# Designing a nanobody against a DUF721 domain-containing protein from Inhella

Target sequence: MSGPRYLHRPLRPTVPAAVPVSQALQAHAGLVHLTQMAQAAQARLTTVKKGLPVSMHGSLVAGAVDEEGWTLLVTSAAAAAKLRQFQPQLQALLQARFGPGLLRIKRTV

Starting nanobody, numbered sequentially along the chain: EVQLVESGGGLVQAGESLRLSCAASGSIANAELIGWYRQPPGKQREGVAAIDSSGKPSYAESVKGRFAISKANAKNTVYLQMNSLRPEDTAVYYCKVILNDLRYWGQGTQVTVSS

A model of the two together, with the target as the first chain:
Amino acid sequence: MSGPRYLHRPLRPTVPAAVPVSQALQAHAGLVHLTQMAQAAQARLTTVKKGLPVSMHGSLVAGAVDEEGWTLLVTSAAAAAKLRQFQPQLQALLQARFGPGLLRIKRTV
Amino acid sequence: EVQLVESGGGLVQAGESLRLSCAASGSIANAELIGWYRQPPGKQREGVAAIDSSGKPSYAESVKGRFAISKANAKNTVYLQMNSLRPEDTAVYYCKVILNDLRYWGQGTQVTVSS
Repeated sequence: MSGPRYLHRPLRPTVPAAVPVSQALQAHAGLVHLTQMAQAAQARLTTVKKGLPVSMHGSLVAGAVDEEGWTLLVTSAAAAAKLRQFQPQLQALLQARFGPGLLRIKRTV
Repeated sequence: EVQLVESGGGLVQAGESLRLSCAASGSIANAELIGWYRQPPGKQREGVAAIDSSGKPSYAESVKGRFAISKANAKNTVYLQMNSLRPEDTAVYYCKVILNDLRYWGQGTQVTVSS
């Protein structure tokens, strides 16, 4: 309990004023990372849509991007079944633009 | 279980070539993905070249036209031919195989390209 004693005195810059700044920087870095992940997922979805009829675009949601590739989320079973017929062409399209990877097609839960 | 051992790394001058090999302890003929990844100093690991189950190779934009991936199924080996090397190609190179939904990695081989 000896620490509170000097916390009762106003201390110039040696009081931990930098902690709020470092916490804000860490929160900012986390938000930037989430934004970059979302932008990467959206870029892949945009590319996939170029390889599909417009009628299929509404059933698609961007999924995760990781070092193994890309996930495309689909809102219905019928759309998923039809989309799997396009999977090789869509995978090739993504590979041509973004490099090596596998396209995974999953249903939204 | 499949074990992967990379070889062929080293120190080279810019503009030179290296050939990496990755020997697998078992068959890789039916792999879903066979590829090379690299981790440059202080950066995240990134995909370089891969062959998917269709047999088609794909490449990162930064290496297209300079690198060529191939596999020899009879030898359970995948190769990466690296031509016209640049200092930015300096990295630890890893072999990766996805087989029967399992992921296998080599321990990596260092490639250093000096100017």

All structures and binding outcomes here are computed, not measured.

## S to T at position 58

After the replacement of S to T at position 58, the binder likely binds far more loosely than the template, the best design so far. S58, in CDR2, rests against Q95 on a target helix, but the candidate has no reliable bound arrangement. Threonine keeps the hydroxyl, so its extra methyl group may fit poorly.

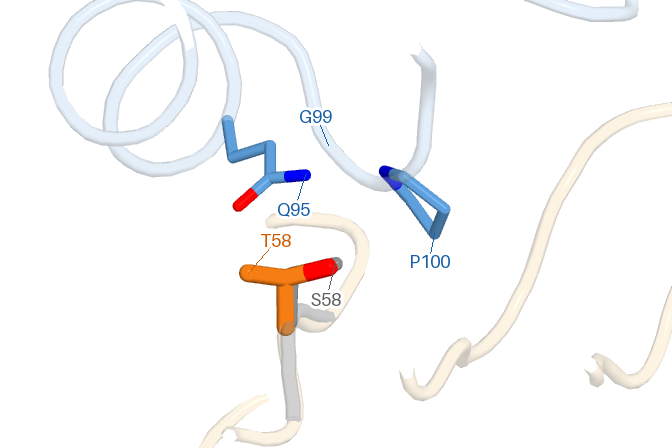
S to T at position 58, overlaid on the template's pose near target Q95 and P100, with the old side chain gray, the new one orange and target residues blue. Each close-up shows one of several predicted models, with close polar atoms joined by dashes; the discussion ignores those that don't recur across predictions.

## S to Y at position 58

If S to Y at position 58 is engineered into the template, the target is expected to find it a much looser partner. No convincing complex emerges. An aromatic ring may be hard to accommodate where the small serine meets target Q95.

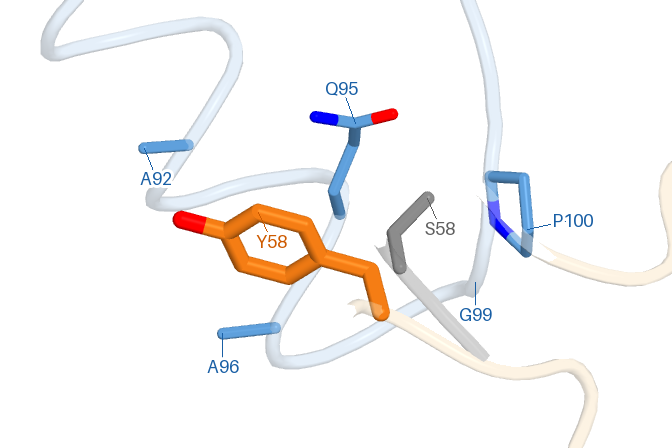
S to Y at position 58, with target A92, Q95, A96 and P100.

## K to Y at position 96

For K to Y at position 96, the prediction is much weaker binding. K96, in CDR3, forms salt bridges with E67 and E68 on an acidic target loop. Neutral tyrosine cannot supply that charge pairing, which may explain why the candidate's placement becomes uncertain.

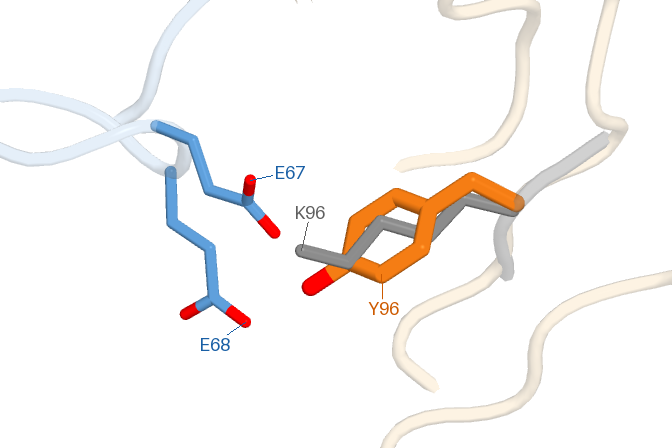
K to Y at position 96, overlaid on the template's pose near target E67 and E68.

## L to V at position 33

After L to V at position 33, the binder likely binds far more loosely. L33, in CDR1, makes a hydrophobic contact with L102 on a target strand. The candidate cannot be placed reliably, perhaps because valine, though also nonpolar, has a shorter reach.

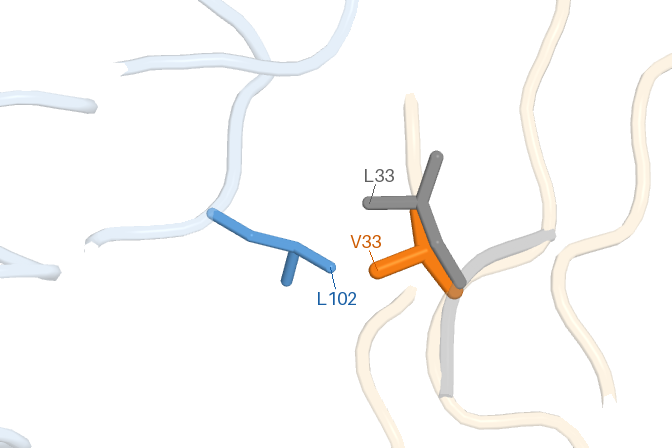
L to V at position 33, overlaid on the template's pose near target L102.

## K to P at position 96

With K to P at position 96, the target is expected to find the binder a much looser partner. No dependable binding mode remains. Like tyrosine, proline removes the charge that pairs with target E67 and E68, and it may also disturb the backbone at the base of CDR3.

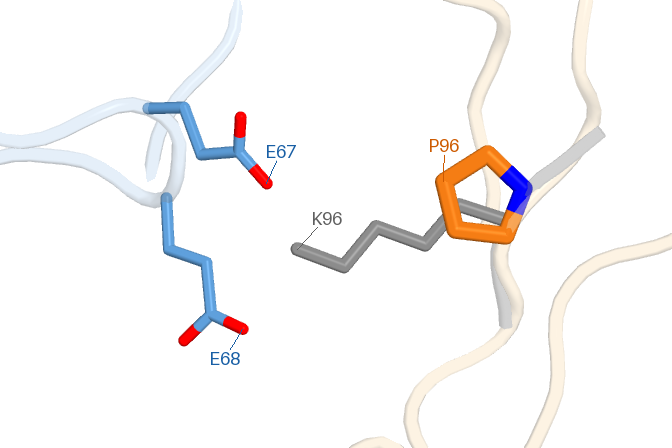
K to P at position 96, overlaid on the template's pose near target E67 and E68.

## I to T at position 98

For I to T at position 98, the prediction is tighter binding. I98, in CDR3, simply leans on target E68. T98 keeps that contact, adds a hydrogen bond to E68 and touches target L102. With both a hydroxyl and a methyl group, threonine seems suited to this boundary between charged and nonpolar surface.

Elsewhere, binder L33 gains a contact with target G101, while binder K96 loses its salt bridge to target E67. This candidate becomes the template.

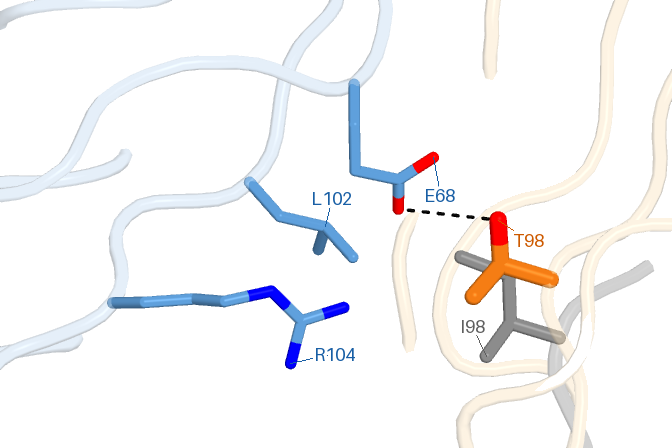
I to T at position 98, with target E68, L102 and R104.

## L to K at position 33

After L to K at position 33, the binder likely binds far more loosely than the new template. L33 now lies against target G101 and L102. Lysine would bring a charge to this uncharged patch, a plausible reason why no credible complex is found.

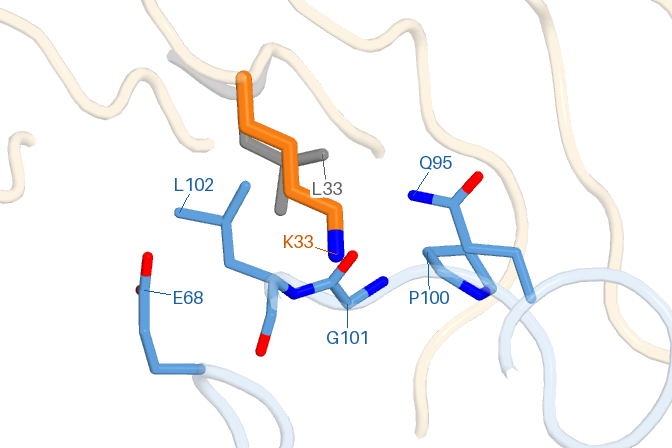
L to K at position 33, overlaid on the template's pose near target E68, G101 and L102.

## L to T at position 33

If L to T at position 33 is introduced, the target is predicted to find the binder a much looser partner. The bound orientation is unresolved. Threonine is as short as valine and more polar, so it probably covers target G101 and L102 less well than leucine.

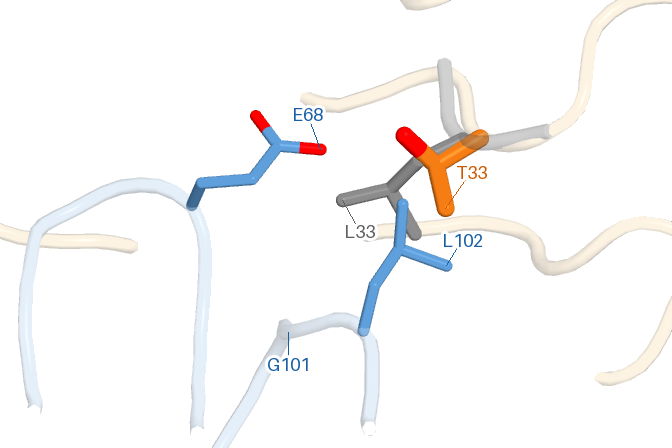
L to T at position 33, overlaid on the template's pose near target E68, G101 and L102.

## D to E at position 52

For D to E at position 52, computed binding is much weaker. D52, in CDR2, hydrogen-bonds to Q91 and Q95 on the target helix. Glutamate keeps the carboxylate but adds a methylene group, and the candidate has no trustworthy placement. The two bonds may depend on precise side-chain length.

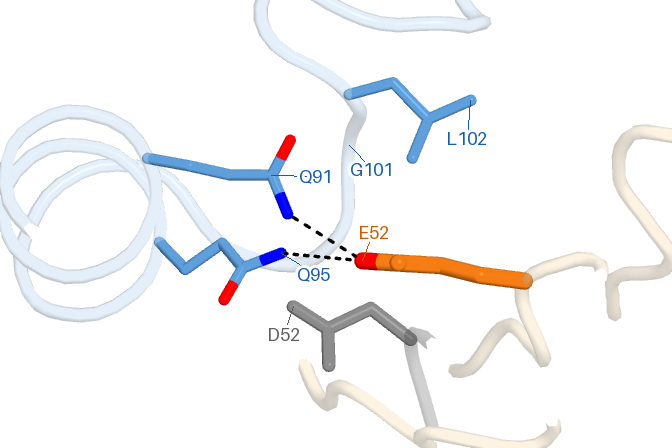
D to E at position 52, with target Q91, Q95, G101 and L102.

## L to Y at position 33

After L to Y at position 33, the binder likely binds far more loosely. The leucine contacts with target G101 and L102 give way to an ill-defined complex. Since both smaller and larger residues fare poorly, leucine's particular shape appears to matter.

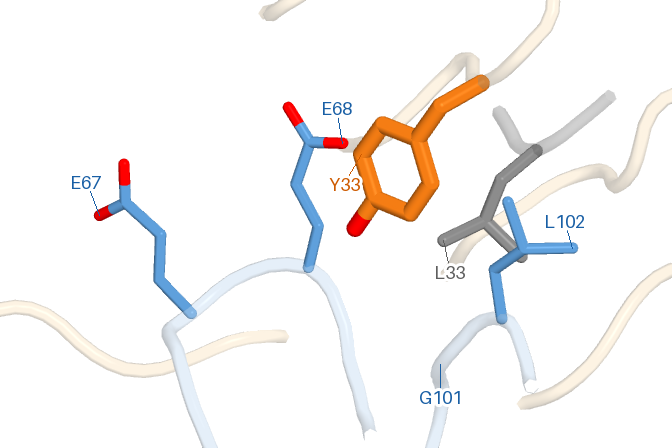
L to Y at position 33, with target E67, E68, G101 and L102.

## D to L at position 52

With D to L at position 52, the target is expected to find the binder a much looser partner. Leucine resembles aspartate in outline, but its side chain cannot hydrogen-bond to target Q91 or Q95, and no reliable arrangement results. Together with glutamate, this suggests that the site needs both the polarity and the length of aspartate.

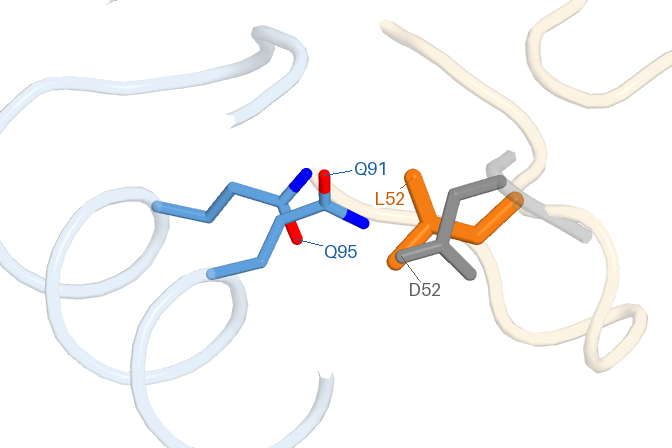
D to L at position 52, with target Q91 and Q95.

## T to M at position 98

For T to M at position 98, the prediction is much weaker binding. M98 still lies against target E68 and L102, but the hydrogen bond to E68 disappears, as does the contact between binder L33 and target G101. Methionine thus lacks the same interactions as the original isoleucine, which suggests that nonpolar bulk is a poor substitute for the hydroxyl.

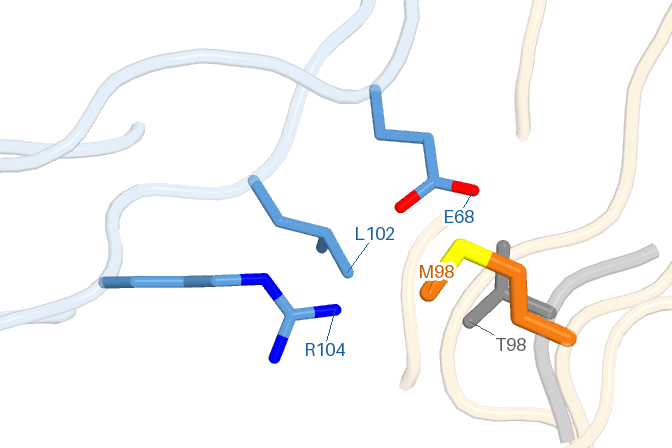
T to M at position 98, with target E68, L102 and R104.

## S to P at position 58

After S to P at position 58, the binder likely binds far more loosely. The serine contact with target Q95 is replaced by no dependable binding mode. Proline removes the hydroxyl and restricts the backbone, either of which could unsettle this part of CDR2.

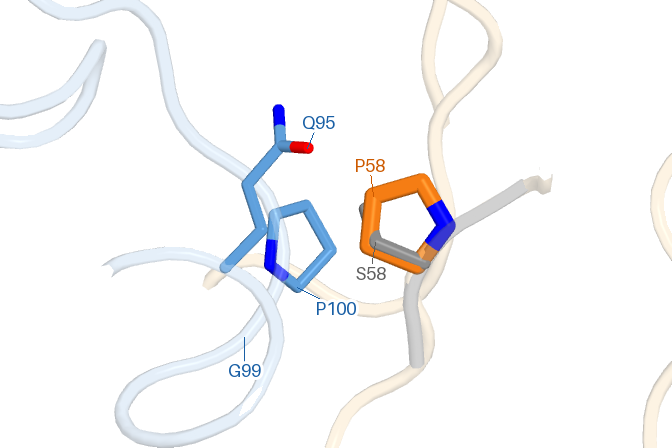
S to P at position 58, with target Q95, G99 and P100.

## K to N at position 56

If K to N at position 56 is engineered into the template, the target is expected to find it a tighter partner. K56, in CDR2, has no persistent contact with the target, whereas N56 hydrogen-bonds to target Q95. The short amide seems well placed to pair with this glutamine, which binder D52 and S58 already engage. The candidate becomes the template, carrying both T98 and N56.

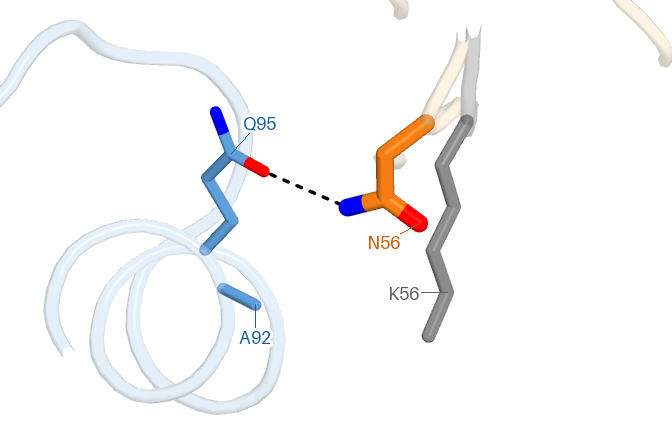
K to N at position 56, with target A92 and Q95.

## T to A at position 98

For T to A at position 98, the prediction is weaker binding. T98 hydrogen-bonds to target E68 and rests on target L102, while A98 only grazes them. A salt bridge between binder D101 and target R104 is also lost. Isoleucine, methionine and alanine all lack a hydroxyl and all trail threonine, supporting a role for its hydrogen bond.

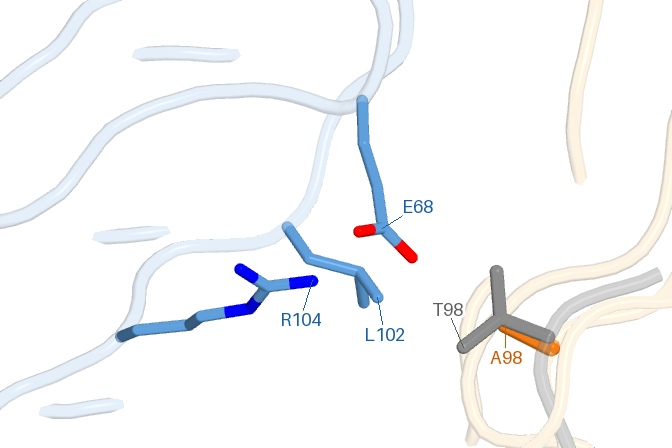
T to A at position 98, with target E68, L102 and R104.

## S to A at position 53

After S to A at position 53, the binder likely binds about as before. Neither serine nor alanine makes a lasting target contact from this CDR2 position, so the hydroxyl appears dispensable. With no clear gain, the template keeps S53.

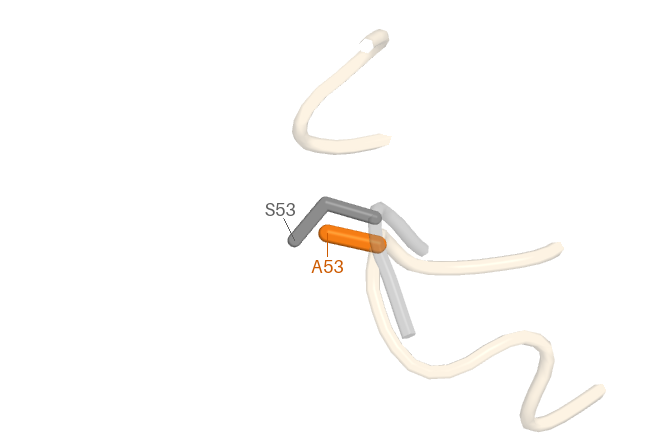
S to A at position 53, with no target residue close enough to be drawn.

## S to A at position 58

With S to A at position 58, the target is predicted to find the binder a much looser partner. The candidate cannot be positioned with confidence. Alanine is smaller than serine, so crowding cannot account for every loss here. Serine's combination of small size and a hydroxyl may matter, although its simple contact with target Q95 does not explain such sensitivity.

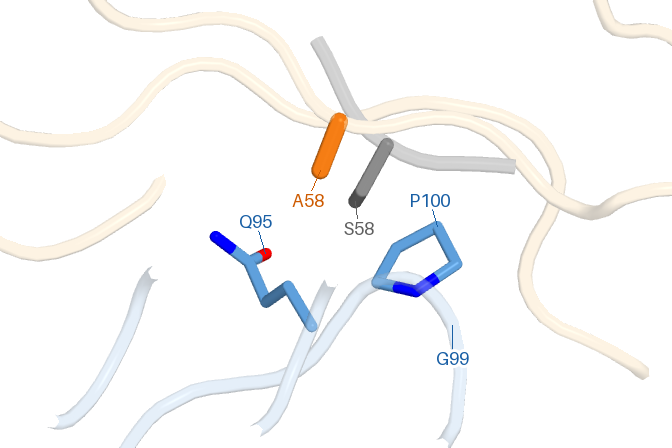
S to A at position 58, with target Q95, G99 and P100.

## L to S at position 33

For L to S at position 33, computed binding is much weaker, and no convincing complex forms. Small, polar serine offers little surface to target G101 and L102. As with the other replacements here, the likely cost is the loss of leucine's close nonpolar fit.

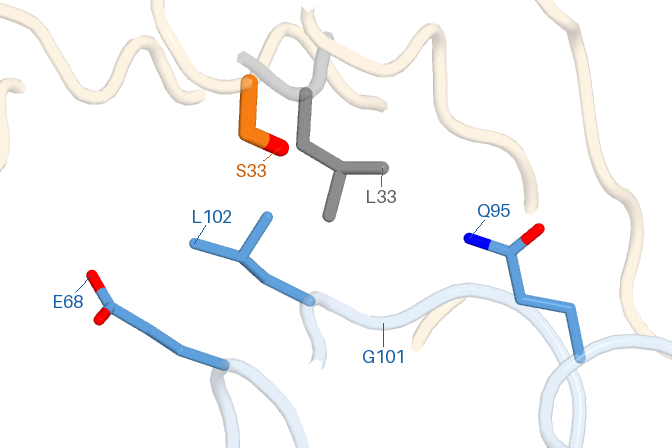
L to S at position 33, with target E68, Q95, G101 and L102.

## The resulting design

The best design carries two replacements, I to T at position 98 and K to N at position 56. It is predicted to bind far better than the starting nanobody, although confidence in its modelled interface is only moderate.

Final sequence: EVQLVESGGGLVQAGESLRLSCAASGSIANAELIGWYRQPPGKQREGVAAIDSSGNPSYAESVKGRFAISKANAKNTVYLQMNSLRPEDTAVYYCKVTLNDLRYWGQGTQVTVSS

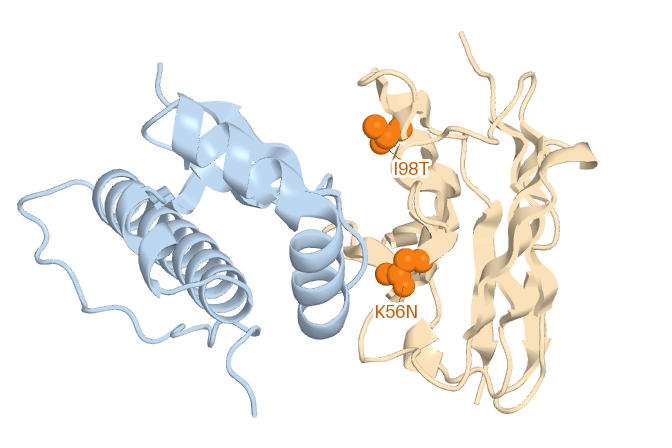
The whole final complex, with the target pale blue, the binder pale orange and the side chains that differ from the start as orange spheres.

## What this target wants from a binder

At the target helix, the predictions favor short polar side chains. Binder D52 hydrogen-bonds to target Q91 and Q95, binder N56 adds another bond to Q95, and binder S58 rests against it. Lengthening position 52 or making it nonpolar is strongly disfavored, as is every replacement tried at 58. Binder position 53 tolerates alanine.

Over target G101 and L102, the predictions favor leucine at binder position 33, with shorter, polar, charged and aromatic alternatives all faring much worse. At binder position 98 they favor threonine, which can bond to target E68 while touching L102, over purely nonpolar side chains.

At the acidic target loop, the predictions favor keeping positive charge. Binder K96 pairs with E68, and tyrosine and proline are to be avoided in its place. In the modelled complex, binder R103 also pairs with E68, the framework residue R45 pairs with E67, and binder Y37 and W105 lie against E67. These four positions are untested, as are the contacts of binder E32, A50, K64 and D101 with target L102, P100, A96 and R104, respectively.

Overall, the predictions favor preserving the existing charge pairs and leucine contact while adding short hydrogen-bonding side chains within reach of target E68 and Q95.